Mutating a minibinder against a Herbidospora STAS domain

The surface covered by the binder lies near the N-terminus of a STAS domain-containing protein from Herbidospora. It consists of a beta strand with backbone groups available for pairing, a neighbouring helix, and the loop that leads into that helix. The binder is an 88-residue miniprotein with two helices and three strands.

Target sequence: MQLAVDITDIGQDTVIMSLVGELDMFTQPVVEATLIGLHARNVTRVVVAAAGLTFSDLGGLLTLCRADEELRGRGGGLTLAAPARQVLRVNGLLADEGLRVCRSVSEALGVRHARRSHRTHRA

Starting binder sequence: MVEEIVKELKKELEKLKKKVEKELKELGINAPLDPDIVVTPNGLIIVLVRFGGRLIVRNLSGSDSSEAVKELIDEIAKKLKEIIKELQ

Modelled complex:
Amino acid sequence: MQLAVDITDIGQDTVIMSLVGELDMFTQPVVEATLIGLHARNVTRVVVAAAGLTFSDLGGLLTLCRADEELRGRGGGLTLAAPARQVLRVNGLLADEGLRVCRSVSEALGVRHARRSHRTHRA
Amino acid sequence: MVEEIVKELKKELEKLKKKVEKELKELGINAPLDPDIVVTPNGLIIVLVRFGGRLIVRNLSGSDSSEAVKELIDEIAKKLKEIIKELQ
């Protein structure tokens, strides 16, 4: 099965990454290759447009979670927009480690990273 | 074979690039079209096409046929047409 990925730039630090098809161990390298290119461009925010993503296994979601973790380390993050029910279910298995979910790309683009903690000021 | 698919993809992508560049010139759109191919160690063939602030990423394997190559090129062409409409 194939996975189609489309990137749309939203300014210099944000992209929409559209996923269509199935994300599994066979297609994970497609996402990985895409993410390497975004890292090289100093992208910090990724919105995954997931309306066309009909299936993901746990490994596929973990690949996106690792990208989210890396992006959060750079002050941004990765959000899953409009995922199908199957993808929502698999993401739910990750509990607190799962991806943030929004109902639409528009909602996801409005996400502020105000949840960043200022823990360094407790001394 | 992976080499055979990559060779056919390069040929078809070059043809697509020339066709699209001609259309862009007629429309007065000045945006570069940059196709690329990446082969993974496991033999997955990843096609990347950058155009107009957009990136199209698709894949094939060494076991795919010439028909699969042509279908992929048609899909990329359709996507490029959509992007061109958005630029107008």
């Amino acid at each position: 099965m194939q996975l189609a990925v489309d990137i749309t730039d939203i300014g210099q630090d944000t992209v929409i990454m559209s996923l269509v098809g199935e994300l599994d161990m066979f297609t994970q390298p497609v996402v990985e290759a895409t993410l390497i290119g975004l890292h090289a461009r100093n992208v910090t925010r990724v919105v995954v447009a997931a309306a066309g993503l009909t299936f993901s296994d746990l490994g596929g979601l973990l690949t996106l979670c690792r990208a989210d973790e890396e992006l959060r380390g750079r002050g941004g993050g990765l959000t899953l927009a409009a995922p199908a029910r199957q993808v929502l279910r698999v993401n739910g298995l990750l509990a607190d480690e799962g991806l943030r979910v929004c109902r639409s790309v528009s909602e996801a683009l409005g996400v502020r990273h105000a949840r960043r903690s200022h823990r360094t000021h407790r001394a | 074979m992976v080499e055979e698919i990559v060779k056919e993809l390069k040929k078809e992508l070059e043809k697509l690039k020339k066709k699209v560049e001609k259309e862009l010139k007629e429309l007065g759109i000045n945006a570069p079209l940059d196709p690329d191919i990446v082969v993974t160690p496991n033999g997955l063939i990843i096609v990347l096409v950058r155009f107009g602030g957009r990136l199209i990423v698709r894949n094939l394997s060494g076991s795919d046929s010439s028909e699969a190559v042509k279908e992929l090129i048609d899909e990329i062409a359709k996507k490029l047409k959509e992007i061109i409409k958005e630029l107008q």

Every structure and outcome here comes from a computer prediction, and none has been measured in the laboratory.

In the starting model, the binder's third strand runs alongside the target's strand. Binder Gly53, in the loop just before it, and binder Leu55 and Val57 make backbone hydrogen bonds with target Asp9, Ile7 and Val5, respectively. From the binder's second strand, Leu44 rests on target Phe26 and Pro29, and Ile46 on target Pro29 and Val30. Each trial mutates the current lead, the best design so far, and is compared with it.

Trial 1 makes Arg58Leu in the binder's third strand, and it ranks worse. The arginine lies against target Ala4, hydrogen bonds to the backbone of target Val5 and forms a salt bridge with target Asp6. With leucine, the binder can no longer be placed reliably on the target. Leucine has neither a charge nor a side-chain hydrogen bond donor, so the loss of those polar links is a likely cause. The starting design remains the lead.

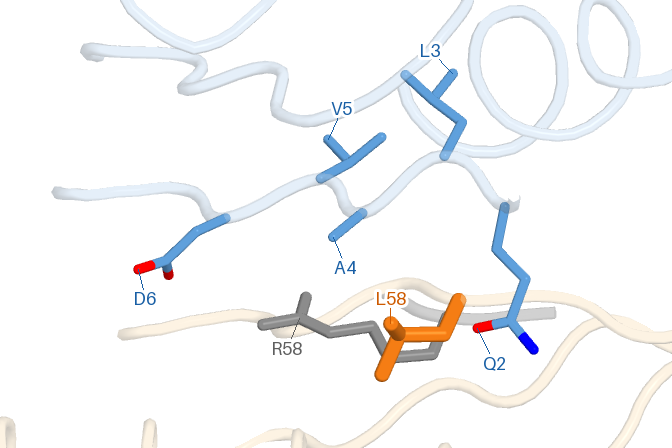
Arg58Leu near target Ala4, Val5 and Asp6, with the old side chain in gray, the new one in orange and target residues in blue. In every panel, a dashed line is a polar contact in that particular model; the text goes by what most predictions agree on, which may be fewer bonds.

In trial 2, Asn59Tyr, one position further along the strand, is predicted to improve binding. The asparagine hydrogen bonds to the backbone of target Leu3 and touches target Val30. Tyrosine gives up that bond but lies against target Leu3, Thr27 and Val30, spanning the target's strand and helix. Covering this mostly nonpolar patch with a broad ring probably outweighs the lost bond. This design becomes the current lead.

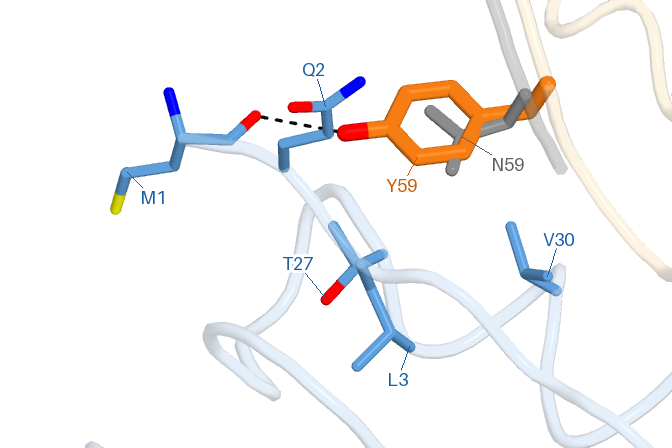
Asn59Tyr with target Leu3, Thr27 and Val30.

Glu75Asp, in the binder's second helix, ranks lower in trial 3. The glutamate only grazes target Ala4, yet shortening it by a methylene group leaves the model unsure where the binder sits. So faint a contact does not explain the result. The lead keeps its glutamate.

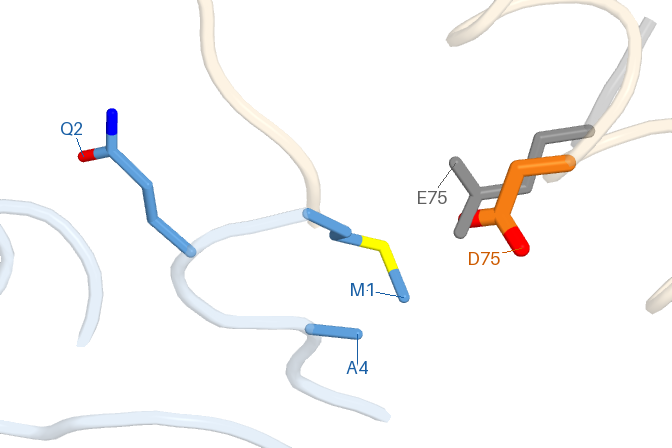
Glu75Asp with target Met1, Gln2 and Ala4.

Trial 4 introduces Gly53Asn in the loop between the binder's second and third strands, and is predicted to impair binding. The glycine pairs through its backbone with target Asp9, whereas the mutant yields no dependable arrangement of the complex. Glycine accommodates tight turns more easily than other residues, so the loop may be sensitive to a side chain in this particular design, but there are no reliable new contacts to check that against. The lead is unchanged.

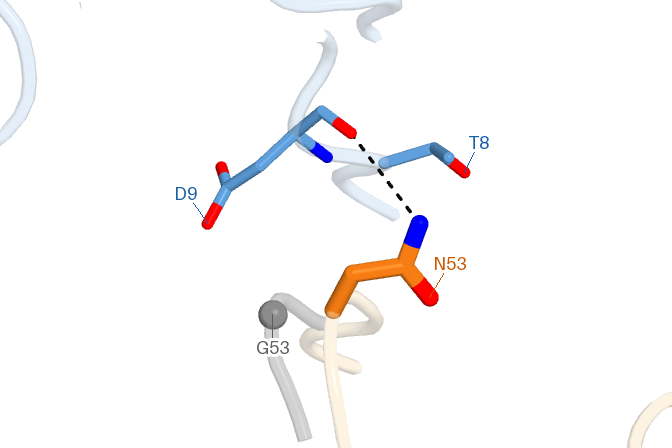
Gly53Asn beside target Thr8 and Asp9.

Trial 5 combines Leu48Phe in the second strand with Glu75Asp, and the pair ranks far better. Binder Leu48 has no persistent contact with the target, while the larger phenylalanine reaches Ala33 on the target's helix. At binder position 75, the faint touch on target Ala4 disappears. Since Glu75Asp alone ranks lower on this same lead, the phenylalanine is the likely source of the gain, although it is not tested by itself. Alanine's small side chain leaves room on a helix surface, which a flat ring can plausibly fill. Both mutations are carried forward.

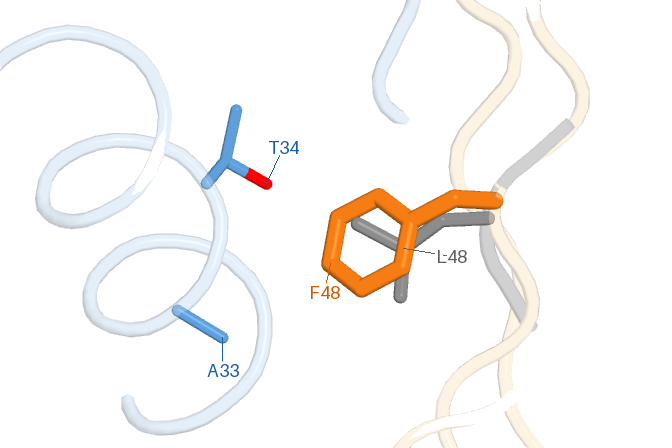
Leu48Phe with target Ala33 and Thr34.

With Arg50Lys, also in the second strand, trial 6 ranks worse. Binder Arg50 lies against target Arg41 despite their like charges, and the lysine makes no lasting contact at all. The flat guanidinium groups of arginines can stack on one another, which lysine's ammonium group cannot do. Both residues are positive, so the difference probably lies in shape and reach. Arg50 stays.

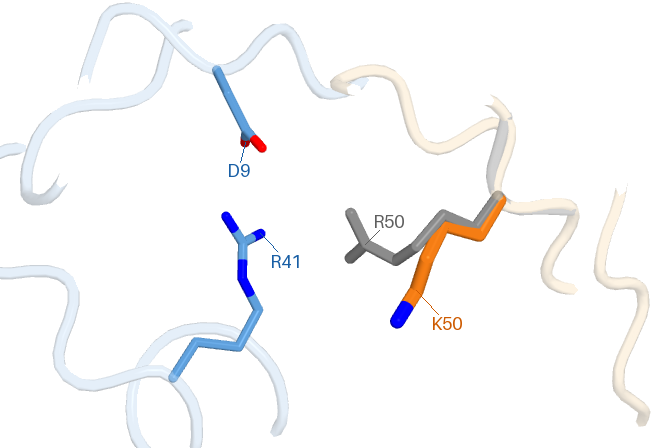
Arg50Lys with target Asp9 and Arg41.

Trial 7 makes Ile56Tyr and Tyr59Met in the third strand, and the ranking hardly moves. Binder Ile56 only brushes target Val5 and Asp6, and its replacement settles against Asp6. Binder Met59 keeps target Thr27 and Val30 but trades Leu3 for Phe26. Nearby, binder Lys79 goes from simply touching target Asp6 to forming a salt bridge with it, while binder Arg54 loses its hydrogen bond to target Thr8. Gains and losses may cancel, though the effects of the two mutations cannot be separated. Neither is kept.

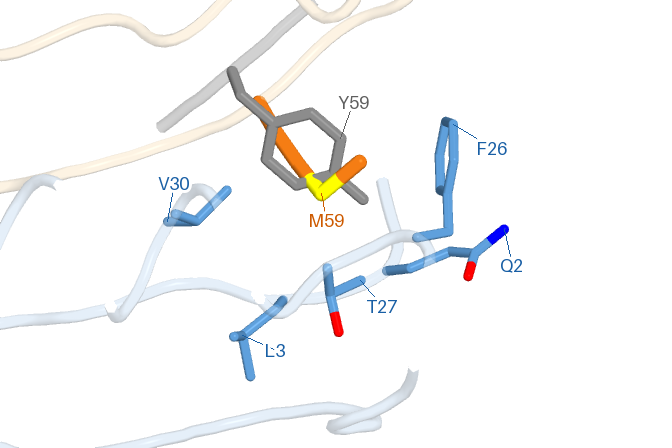
Tyr59Met with target Leu3, Phe26, Thr27 and Val30.

Val38Gln, in the binder's first strand, ranks higher in trial 8. Valine makes no consistent contact with the target, and the longer glutamine just reaches target Ala33, the residue that binder Phe48 covers. A flexible polar side chain may suit the rim of the interface, where it can stay partly in water, but this marginal contact does not really account for the gain. Gln38 joins the current lead.

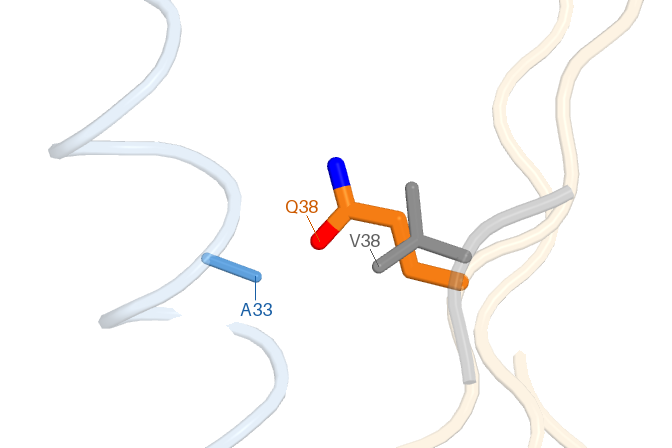
Val38Gln with target Ala33.

Trial 9 pairs Leu44Met in the second strand with Gly53Asn, and together they are predicted to improve binding. In the current lead, binder Leu44 touches only target Pro29, whereas the longer, unbranched methionine covers both Pro29 and Val30. Binder Asn53 preserves the backbone pairing with target Asp9 and adds a hydrogen bond to that residue's backbone. Meanwhile, binder Arg50 stops resting on target Arg41.

Either new contact could contribute. Gly53Asn ranks worse alone in trial 4, but the lead has changed since then, so the methionine cannot be given sole credit. The effect of the asparagine seems to depend on the rest of the interface. Both mutations pass into the lead.

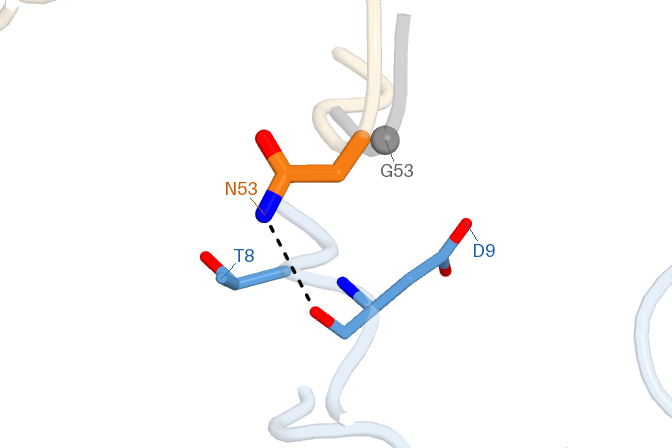
Gly53Asn with target Thr8 and Asp9.

In trial 10, Asp34Glu in the binder's first strand leaves predicted binding about the same. The mutation lengthens the side chain and preserves its charge, and neither version holds a contact with the target. It is not adopted.

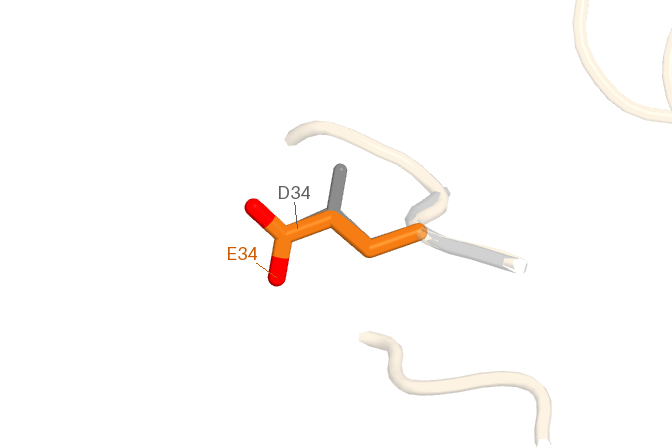
Asp34Glu on the binder, with no target residue near enough to draw.

Met1Ser and Lys10Glu, made together in trial 11, rank level with the current lead. The first puts a small polar residue at the binder's N-terminus, and the second reverses a charge on its first helix. Neither position engages the target before or after, and both mutations are set aside.

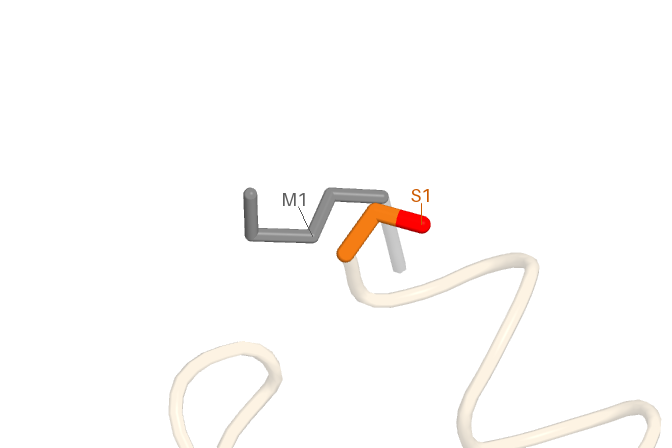
Met1Ser on the binder, with no target residue in range.

Trial 12 takes Lys10Glu alone and shows no appreciable change in rank. Neither the lysine nor the glutamate has a partner on the target, which is probably why the sign of the charge matters so little here. The lead retains Lys10.

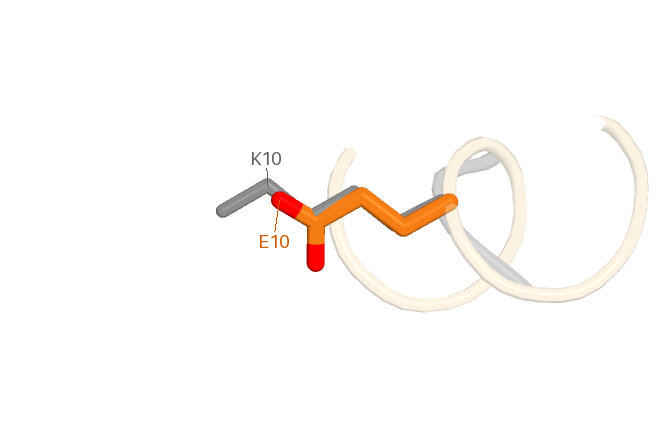
Lys10Glu on the binder, too far away for any target residue to appear.

Trial 13 puts Lys18Glu and Val20Thr into the first helix, with essentially no effect on predicted binding. One reverses a charge and the other swaps a methyl group for a hydroxyl, but none of these side chains makes a sustained contact with the target. The lead stays as it is.

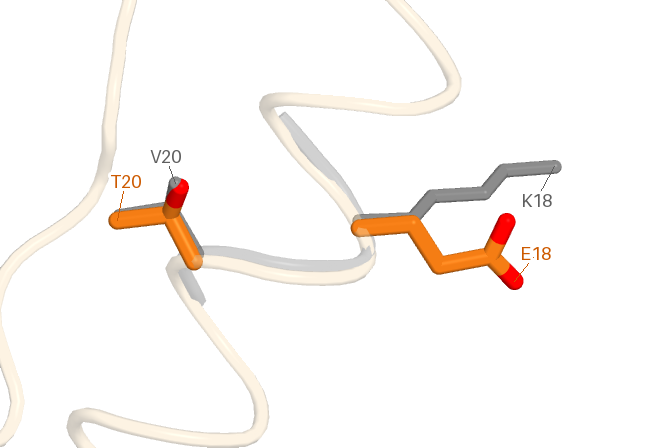
Lys18Glu and Val20Thr on the binder, with no target residue close by.

For trial 14, Met1Ser is combined with Leu9Val, and the design ranks much as the lead does. Valine is a smaller hydrophobic residue and generally less suited to a helix, but both binder positions lie outside the interface with either side chain. Neither mutation is retained.

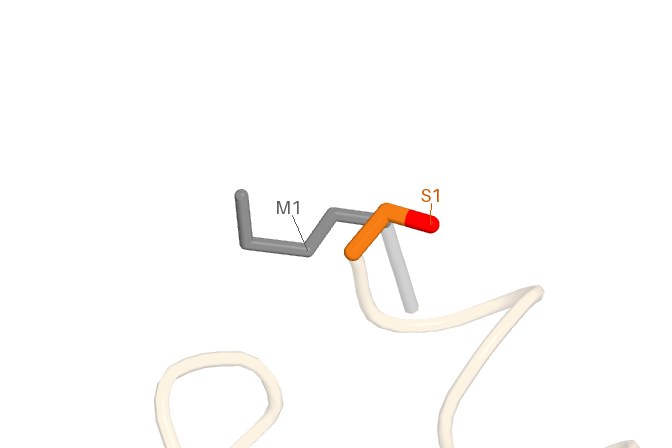
Met1Ser on the binder, with no target residue close enough to show.

Lys11Arg, in trial 15, also ranks about the same. It exchanges one positive side chain for another on the binder's first helix, and arginine finds no more of a partner on the target than lysine does. The mutation is dropped.

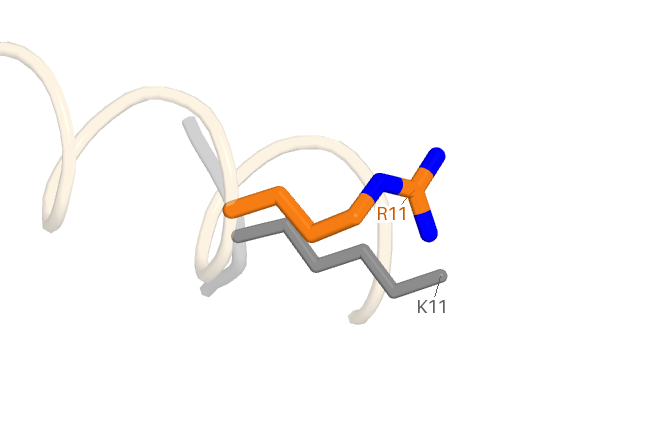
Lys11Arg on the binder, with no target residue nearby.

Trial 16 applies Arg58Leu to the current lead, and it ranks far worse. Here the arginine lies against target Met1 and Ala4, with its hydrogen bond to the Val5 backbone and its salt bridge to Asp6 intact. Leucine maintains none of these contacts. Binder Lys79 also comes away from target Asp6, and a new hydrogen bond from binder Tyr59 to the backbone of target Leu3 evidently does not compensate. Taken with trial 1, this suggests that the site needs arginine's reach and polar tip even after the packing elsewhere has grown. Arg58 is kept.

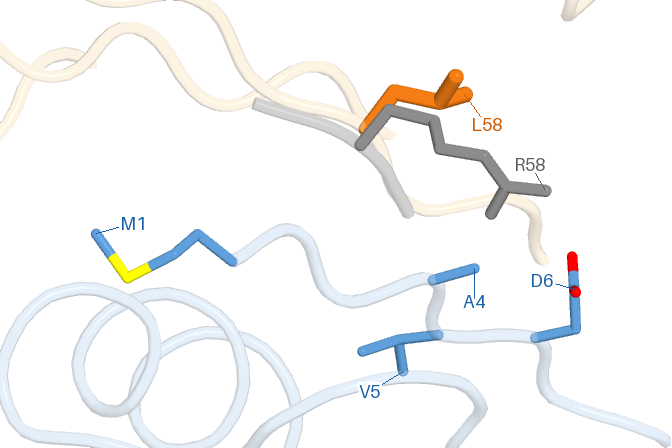
Arg58Leu with target Met1, Ala4, Val5 and Asp6.

In trial 17, Lys19Arg makes no clear difference to predicted binding. This position on the binder's first helix keeps its positive charge and has no regular contact with the target in either form. The lead is unchanged.

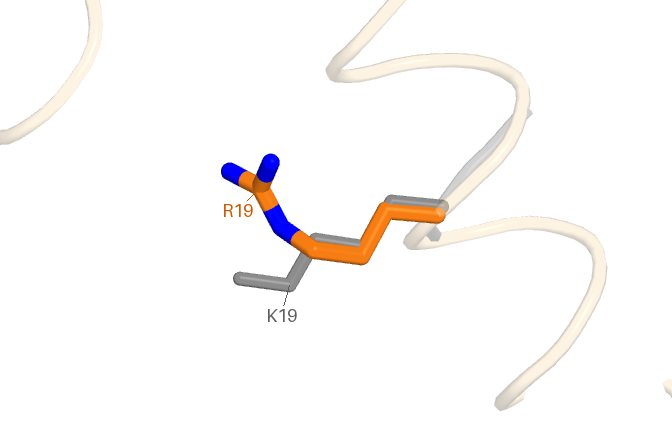
Lys19Arg on the binder, with no target residue within drawing distance.

The best design overall is the one from trial 9, which carries Val38Gln, Leu44Met, Leu48Phe, Gly53Asn, Asn59Tyr and Glu75Asp. It ranks far better than the starting design, and its interface is predicted with confidence.

Final binder sequence: MVEEIVKELKKELEKLKKKVEKELKELGINAPLDPDIQVTPNGMIIVFVRFGNRLIVRYLSGSDSSEAVKELIDDIAKKLKEIIKELQ

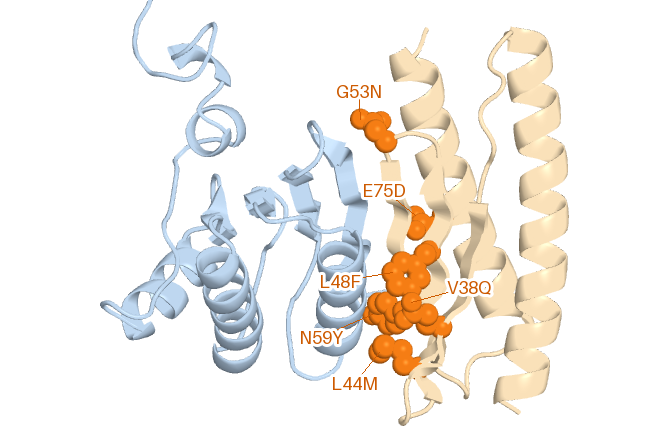
The whole final complex, with the target in pale blue, the binder in pale orange and the side chains that differ from the start as orange spheres.

Against this target, the predictions favor a binder that pairs with the exposed strand and also covers the adjacent helix. The pairing runs through the backbones of binder residues 53, 55 and 57, with the hydrophobic side chains of Leu55 and Val57 lying on target Ile7 and Val5. Long, basic side chains meet the strand's polar residues: binder Arg54 hydrogen bonds to target Thr8, and binder Arg58 and Arg50 form salt bridges with target Asp6 and Asp9 in the final model. Of these, Arg58 has the strongest support.

Over the helix, the predictions favor large aromatic or hydrophobic side chains. Binder Phe48 covers target Ala33, binder Met44 covers target Pro29 and Val30, and binder Tyr59 reaches from target Thr27 and Val30 across to Met1 and Leu3, with a hydrogen bond to the Gln2 backbone. Glutamine is preferred to valine at binder position 38, for reasons that remain unclear, and Met44 and Asn53 are supported only as a pair.

The predictions argue against replacing binder Arg58 with a shorter, nonpolar residue such as leucine, and against treating lysine as equivalent to Arg50. Gly53Asn and Glu75Asp call for caution, since each ranks lower alone and enters the lead only alongside another mutation. The mutations tried at the binder's N-terminus, along its first helix and at position 34 leave predicted binding about where it is, so effort is better spent on the side chains that face the target's strand and helix.